# Mutating an antibody Fv against ornithine aminotransferase

The target, ornithine aminotransferase from Pentapetalae: MHKLSLDISQFYRSAQLGQELRHHLLKIQQQYPNYIREVQGRGLFNAVELNSKNLCPISAYDICLQLKERVLAKPTHDTIIRLTPPLSISLDELQEASKALSDVLEHDLPKMQKAKPEHVSPTSSNICDRCIE

The starting antibody, numbered sequentially along each chain: VH: EVQLQESGPSLVKPSQTLSLTCSVTGDSVTFNSWSWIRKFPGNKLEYMGYISYEGKTDYHPSLKSRISITRDTSKNQYYLQLNSVTTEDTATYYCARRPLDYWGQGTSVTVSS VL: DIVLTQSPATLSVTPGDSVSLSCRASQSVLQNLHWYQQKSHESPRLLIKYANYLQSGIPSRFSGSGSGTDFTLSINSVETEDFGMYFCQQSLDDPRTFGGGTKLEIK

Here is the predicted structure of the unmutated complex.
């Protein structure tokens, strides 16, 4: 009974935290539809699909670096950021993580685009064809 | 439904400090960046500055020596202080959520002796 | 500072006409260019964000195009409620700046 109660509690907490995270990510998408194409996910496994054309030359990897240690985020390809916080994350920490993403899009991304027009890190390998209009 | 409402004096004397309040409902001042914009006679708009969700500020360089933007998270309000005003600060002042998708109604402020 | 130059300063049209308003930046703002409408005695209203993204609740007769330094706001078949001031605003560089505006008025 005790182990079953812990498993149920972890399931409920994962669903609650995931819903809260997704709520924040959708609000950010509404504010920055030019950068965020889609928000996906279930439970604490969420992903943000970026609009690489509008981010060029900045990749998902560059955004993840700018988020630093405030958010556990991993880039998938140049266009997807996965957000997979631990079950132990507090609601306040989860809110701070989503606020950090919003701050990077608002304040840091324009500066990064000005500073890094055509050089990408070796891990982001390719020149972005979508920068050509 | 996000709503912003400016409040404060409509008349301020030269050399005094202009203090305005923006009351926010439908969103939290800790979830977004919040701006002050003013419109001068003659329809010229100026972006005065903002306060970020972390409480950091960024100000127009021409105002940096006399502007302060602060917030009170418990009241869900943010504030503008503009020191040492002159008649050139006469304008309609707006609060707005970044990226400027919701604006207050605006408050007209006249600086005169 | 990035200077935004809007032209024409005044545009006189008859309802039903289609119009284009220009905003030119003194240096590239990429797609960080936004359009606002302000009618008499009202607050500015966001129409278009990031050059071509229509804000929720704005009629589809409004559209935006351009990137870099040259941007256009288009109104297909102007309606009587569309008359007023139009401003562009850039968000790439600090300080953020507005254009001088275009007045859309009835002919």

All structures and binding outcomes here are computed, not measured.

## Heavy-chain CDR1 and CDR2

How does predicted binding shift, if at all, with heavy-chain p.Tyr50Ile? It shifts downward. Tyr50 packs against target His107 and hydrogen-bonds to it. Isoleucine has neither ring nor hydroxyl, which may be why the variant cannot be placed reliably. The starting design remains the template.

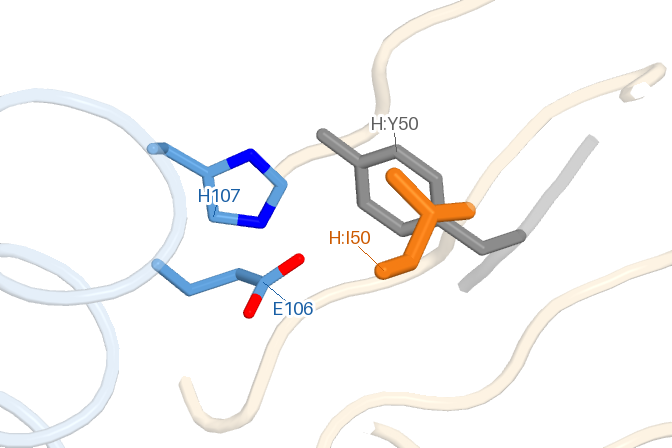
Heavy-chain p.Tyr50Ile near target Glu106 and His107, with the old side chain gray, the new one orange and target residues blue. In every panel, a dashed line is a polar contact in that particular model; the text counts only contacts that most of the models share.

Does heavy-chain p.Glu54Arg weaken the modelled interaction? No, it tightens greatly, and this variant becomes the template. Glu54 forms a salt bridge with target Arg70 but sits near the like-charged Asp103. Arg54 packs against Arg70 despite their shared charge, while heavy-chain Tyr53 gains packing and a hydrogen bond with target Glu96. These contacts and the relief of acidic repulsion may outweigh the lost bridge.

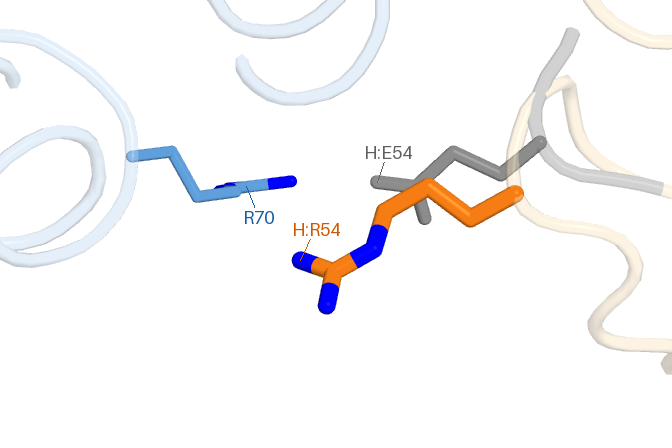
Heavy-chain p.Glu54Arg beside target Arg70.

Is heavy-chain p.Ser33Phe expected to enhance or reduce affinity? It is expected to reduce it. Ser33 hydrogen-bonds to target His107, whereas phenylalanine lies against Asp103, Glu106 and His107. Light-chain Leu92 gains contact with target Lys114, but heavy-chain Phe31 loses target His24 and heavy-chain Tyr53 loses Glu96, suggesting that the bulk displaces neighboring contacts.

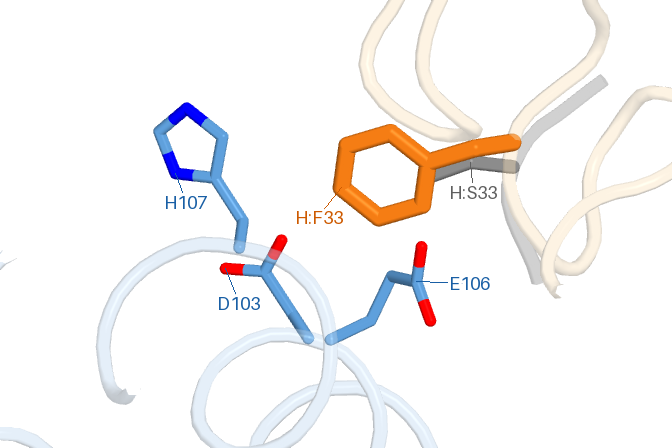
Heavy-chain p.Ser33Phe with target Asp103, Glu106 and His107.

## Around the target's Tyr32–Tyr35 loop

What would you expect from light-chain p.Tyr53Trp? Expect much weaker binding. Tyr53, in CDR2, rests on target Pro33 and Asn34. With tryptophan no dependable complex emerges, perhaps because the double ring is too large.

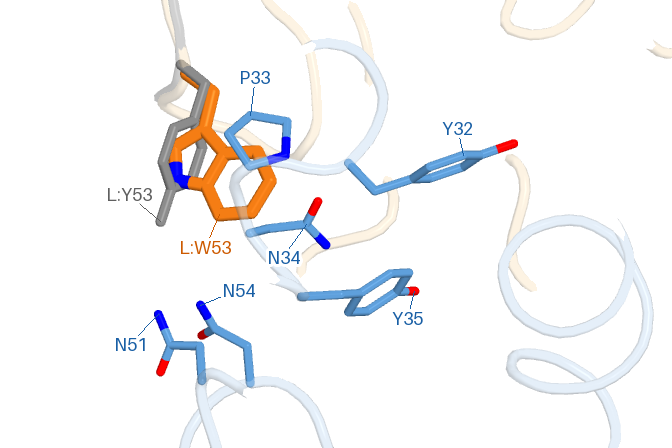
Light-chain p.Tyr53Trp laid onto the template's pose, with target Tyr32 to Tyr35, Asn51 and Asn54.

Which way does predicted binding move with light-chain p.Asn32His + p.Tyr50Leu + p.Asp93Met? Sharply downward. In the template, Asn32 hydrogen-bonds to target Tyr35, Tyr50 packs on Tyr32, Asn34 and Tyr35, and Asp93 forms a salt bridge with Lys114. The variant's position is uncertain, and no single mutation can be blamed.

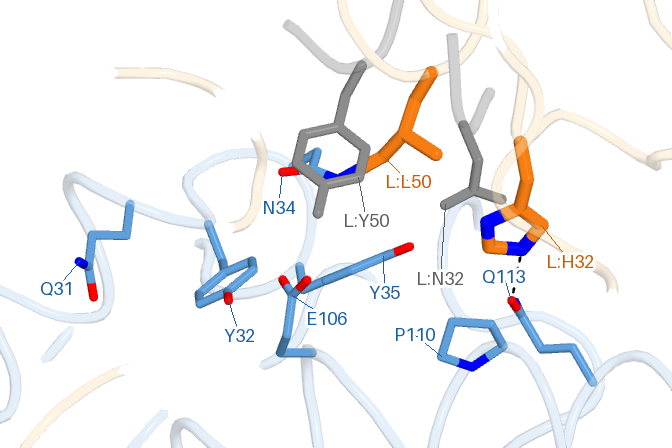
Light-chain p.Tyr50Leu and p.Asn32His amid target residues including Tyr32, Asn34 and Tyr35.

Does heavy-chain p.Ser33Thr + p.Tyr50Pro, together with light-chain p.Lys49Arg, weaken the modelled interaction? Yes, severely. Ser33 and Tyr50 both hydrogen-bond to target His107, while framework Lys49 bonds to the target's Gln30 backbone and touches Pro33. Proline could distort the heavy-chain strand, but the variant has no trustworthy pose and the three effects cannot be separated.

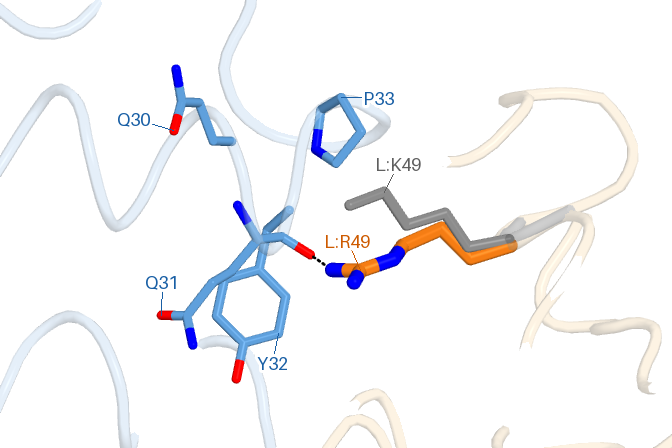
Light-chain p.Lys49Arg near target Gln30 to Pro33.

Should light-chain p.Asn32Val raise or lower computed affinity? It lowers it greatly, leaving the binding mode unresolved. Valine's nonpolar side chain cannot replace this CDR1 asparagine's hydrogen bond to target Tyr35, a plausible cause.

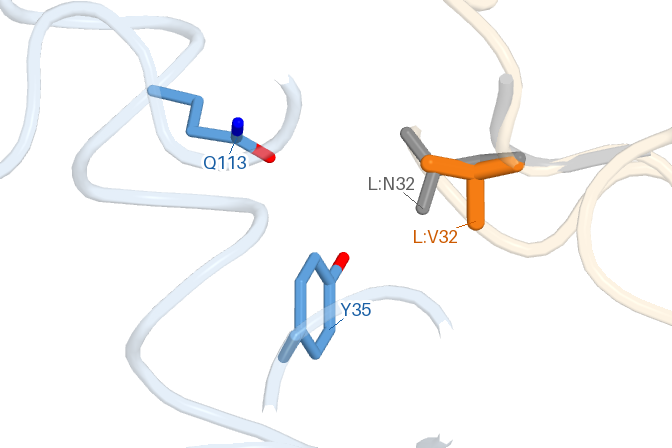
Light-chain p.Asn32Val overlaid on the template's pose, near target Tyr35 and Gln113.

What is the forecast for light-chain p.Tyr50Glu? Far weaker binding is likely, and no convincing arrangement appears. Glutamate replaces the broad CDR2 ring lying against target Tyr32, Asn34 and Tyr35, probably sacrificing packing while adding a charge that is costly to bury.

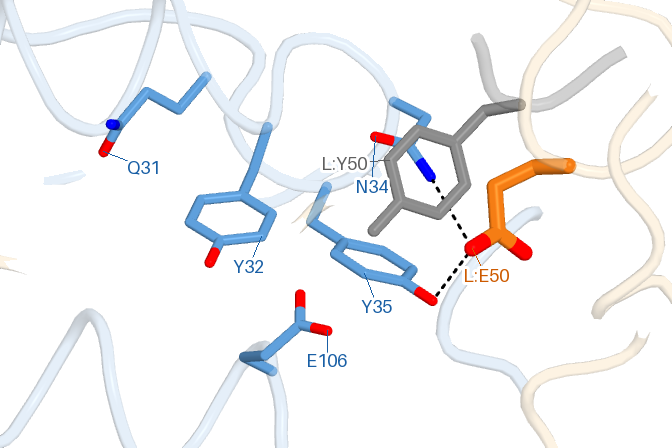
Light-chain p.Tyr50Glu among target Gln31, Tyr32, Asn34, Tyr35 and Glu106.

Does predicted binding shift with light-chain p.Tyr53Phe? Not appreciably, so the template keeps tyrosine. Phenylalanine preserves the packing on target Pro33 and Asn34, suggesting that the hydroxyl is dispensable.

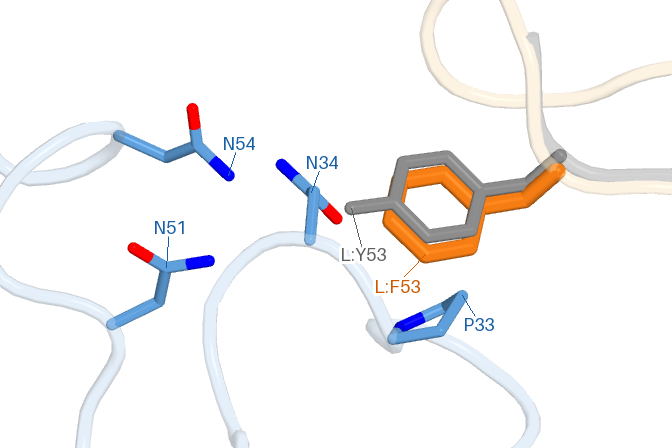
Light-chain p.Tyr53Phe with target Pro33, Asn34, Asn51 and Asn54.

## The CDR3 loops and neighboring light-chain positions

Is the modelled interaction weakened by heavy-chain p.Pro99Glu with light-chain p.Tyr53Asp + p.Asp93Ala? Yes, drastically. The mutations remove a proline resting on target Gln31, the ring on Pro33 and Asn34, and the charge paired with Lys114. Any of these could explain why the variant finds no reliable placement.

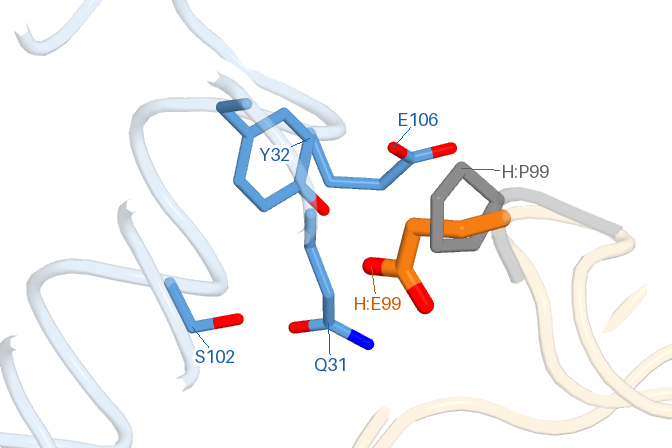
Heavy-chain p.Pro99Glu laid onto the template's pose, near target Gln31, Tyr32, Ser102 and Glu106.

Is light-chain p.Asp93Ser expected to help or harm affinity? It is expected to harm it greatly. Asp93, in CDR3, packs against target Lys114 and pairs with its charge. Neutral serine gives no credible complex. Both earlier combinations that mutate Asp93 also remove the charge, consistent with an important salt bridge.

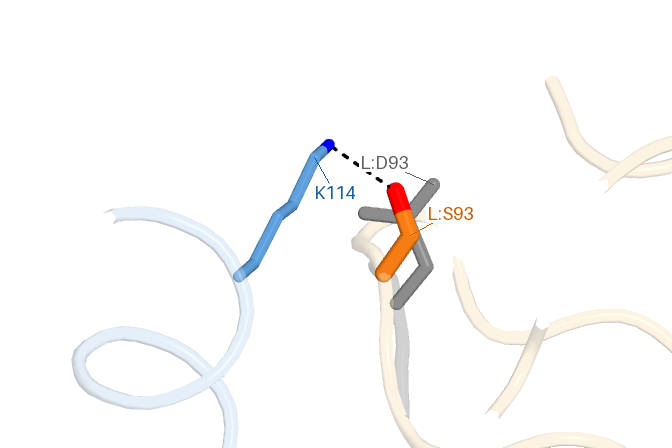
Light-chain p.Asp93Ser beside target Lys114.

What would you anticipate from heavy-chain p.Pro99Lys? Expect a large loss of binding. Pro99 touches target Gln31 and may stiffen the short CDR3. Lysine, like the glutamate-bearing combination, leaves the pose in doubt, so compactness and rigidity may matter more than either charge.

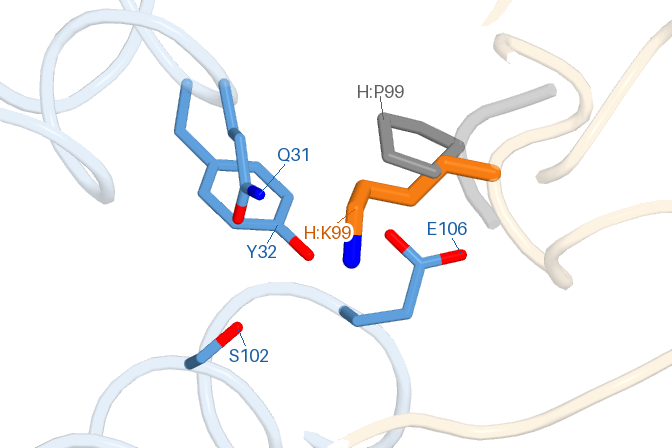
Heavy-chain p.Pro99Lys near target Gln31, Tyr32, Ser102 and Glu106.

Where does light-chain p.Tyr53Gln take predicted binding? Far downward, without a settled pose. A flexible amide presumably cannot cover target Pro33 and Asn34 as tyrosine does. With phenylalanine tolerated and tryptophan disfavored, the site appears to suit a single aromatic ring.

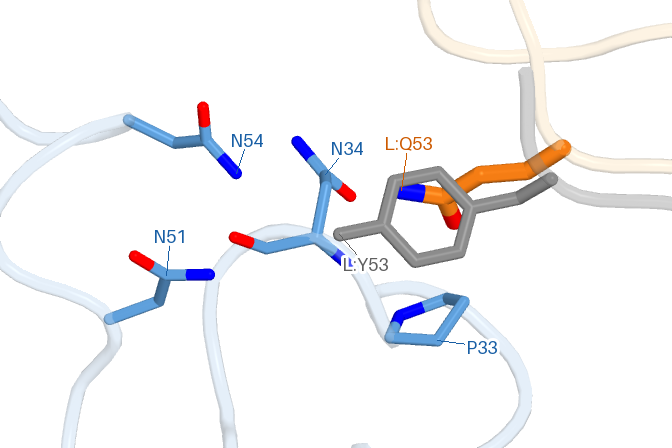
Light-chain p.Tyr53Gln with target Pro33, Asn34, Asn51 and Asn54.

Does light-chain p.Asn32Gly loosen the modelled interaction? Yes, greatly, and the docking becomes uncertain. Glycine removes the side chain that bonds to target Tyr35. Since valine and the histidine-bearing combination also fare poorly, asparagine's particular size and polarity probably matter.

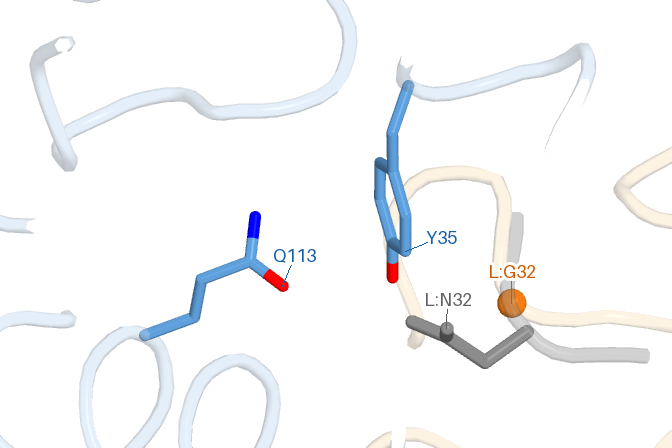
Light-chain p.Asn32Gly near target Tyr35 and Gln113.

## The heavy chain along the target's Gln95–His107 helix

Is heavy-chain p.Phe31Trp predicted to enhance or reduce affinity? It is predicted to enhance it, and this variant becomes the template. Phe31, in CDR1, packs against target His24, Gln95 and Lys99. Tryptophan keeps those contacts and reaches Ser98, so its larger ring probably covers this helical surface more fully.

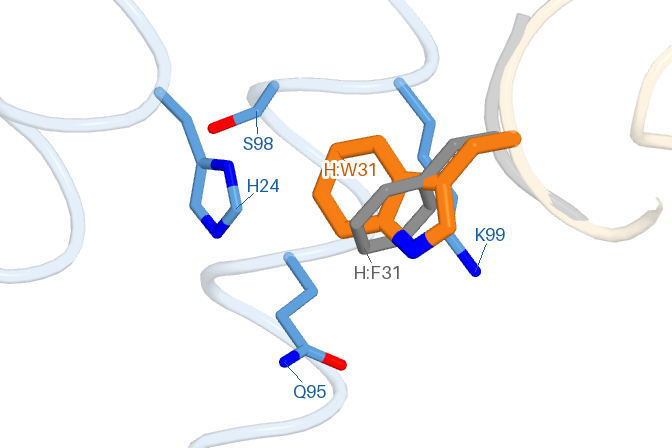
Heavy-chain p.Phe31Trp with target His24, Gln95, Ser98 and Lys99.

What would you expect from heavy-chain p.Ser52Asn + p.Lys56Ser + p.Arg98Asp? Expect stronger binding; all three mutations join the template. In CDR2, Ser52 only grazes target Asp103, whereas asparagine hydrogen-bonds to it, and neither residue at 56 makes lasting contact. In CDR3, Arg98 packs on target Glu106 and His107 and forms a salt bridge with Glu106. Asp98 still touches Glu106, now with a like charge, which does not explain the gain.

Elsewhere, heavy-chain Ser33 gains packing on His107 and light-chain Arg96 gains a hydrogen bond to it, while heavy-chain Tyr53 loses target Glu96. The new contacts may outweigh the losses, but no mutation can be credited alone.

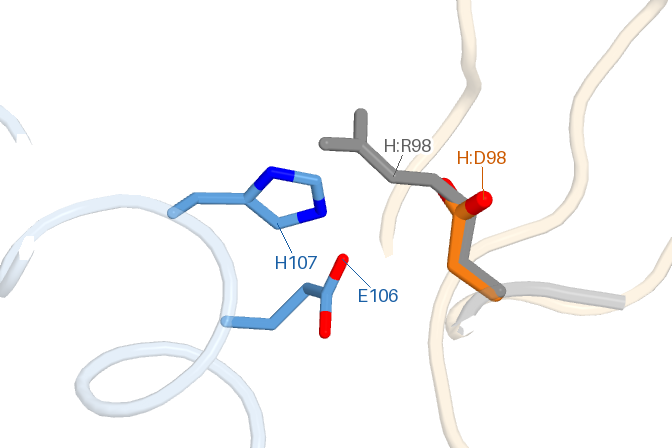
Heavy-chain p.Arg98Asp beside target Glu106 and His107.

## What this target wants

The best design carries heavy-chain p.Phe31Trp + p.Ser52Asn + p.Glu54Arg + p.Lys56Ser + p.Arg98Asp. Its interface is confidently modelled, and it is predicted to bind far better than the starting antibody.

Its sequence: VH: EVQLQESGPSLVKPSQTLSLTCSVTGDSVTWNSWSWIRKFPGNKLEYMGYINYRGSTDYHPSLKSRISITRDTSKNQYYLQLNSVTTEDTATYYCARDPLDYWGQGTSVTVSS VL: DIVLTQSPATLSVTPGDSVSLSCRASQSVLQNLHWYQQKSHESPRLLIKYANYLQSGIPSRFSGSGSGTDFTLSINSVETEDFGMYFCQQSLDDPRTFGGGTKLEIK

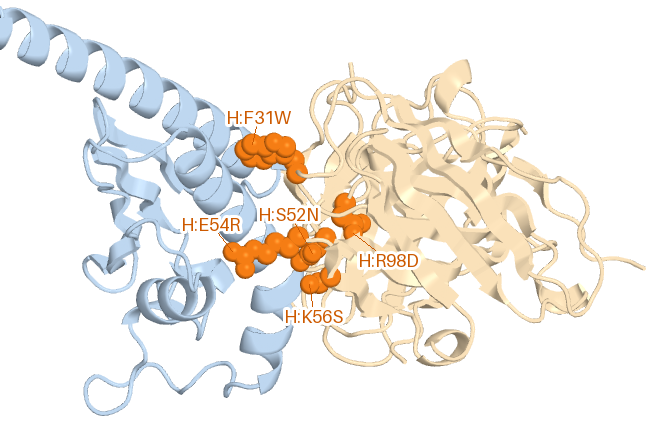
The final complex, with the target pale blue, the binder pale orange and side chains that differ from the start as orange spheres.

On the heavy chain, the predictions favor tryptophan at 31 against the target's helices, small polar Ser33 and aromatic Tyr50 at target His107, and Pro99 against Gln31. They prefer arginine to glutamate at 54, where it forms a salt bridge with target Glu96 in the final model. Asn52, Ser56 and Asp98 are supported only as a set.

On the light chain, they favor Tyr50 and a single aromatic ring at 53 against the target's Tyr32–Tyr35 loop, and acidic Asp93 opposite Lys114. Asn32 is also preferred, although its bond to target Tyr35 is not evident in the final model. Light-chain Asp94 and Arg96 pair with target Lys111 and Glu106, but neither is tested by mutation.

The predictions discourage bulk at heavy-chain 33, tryptophan at light-chain 53, neutralizing light-chain Asp93, and replacing heavy-chain Pro99 or these contact tyrosines with aliphatic or flexible polar side chains.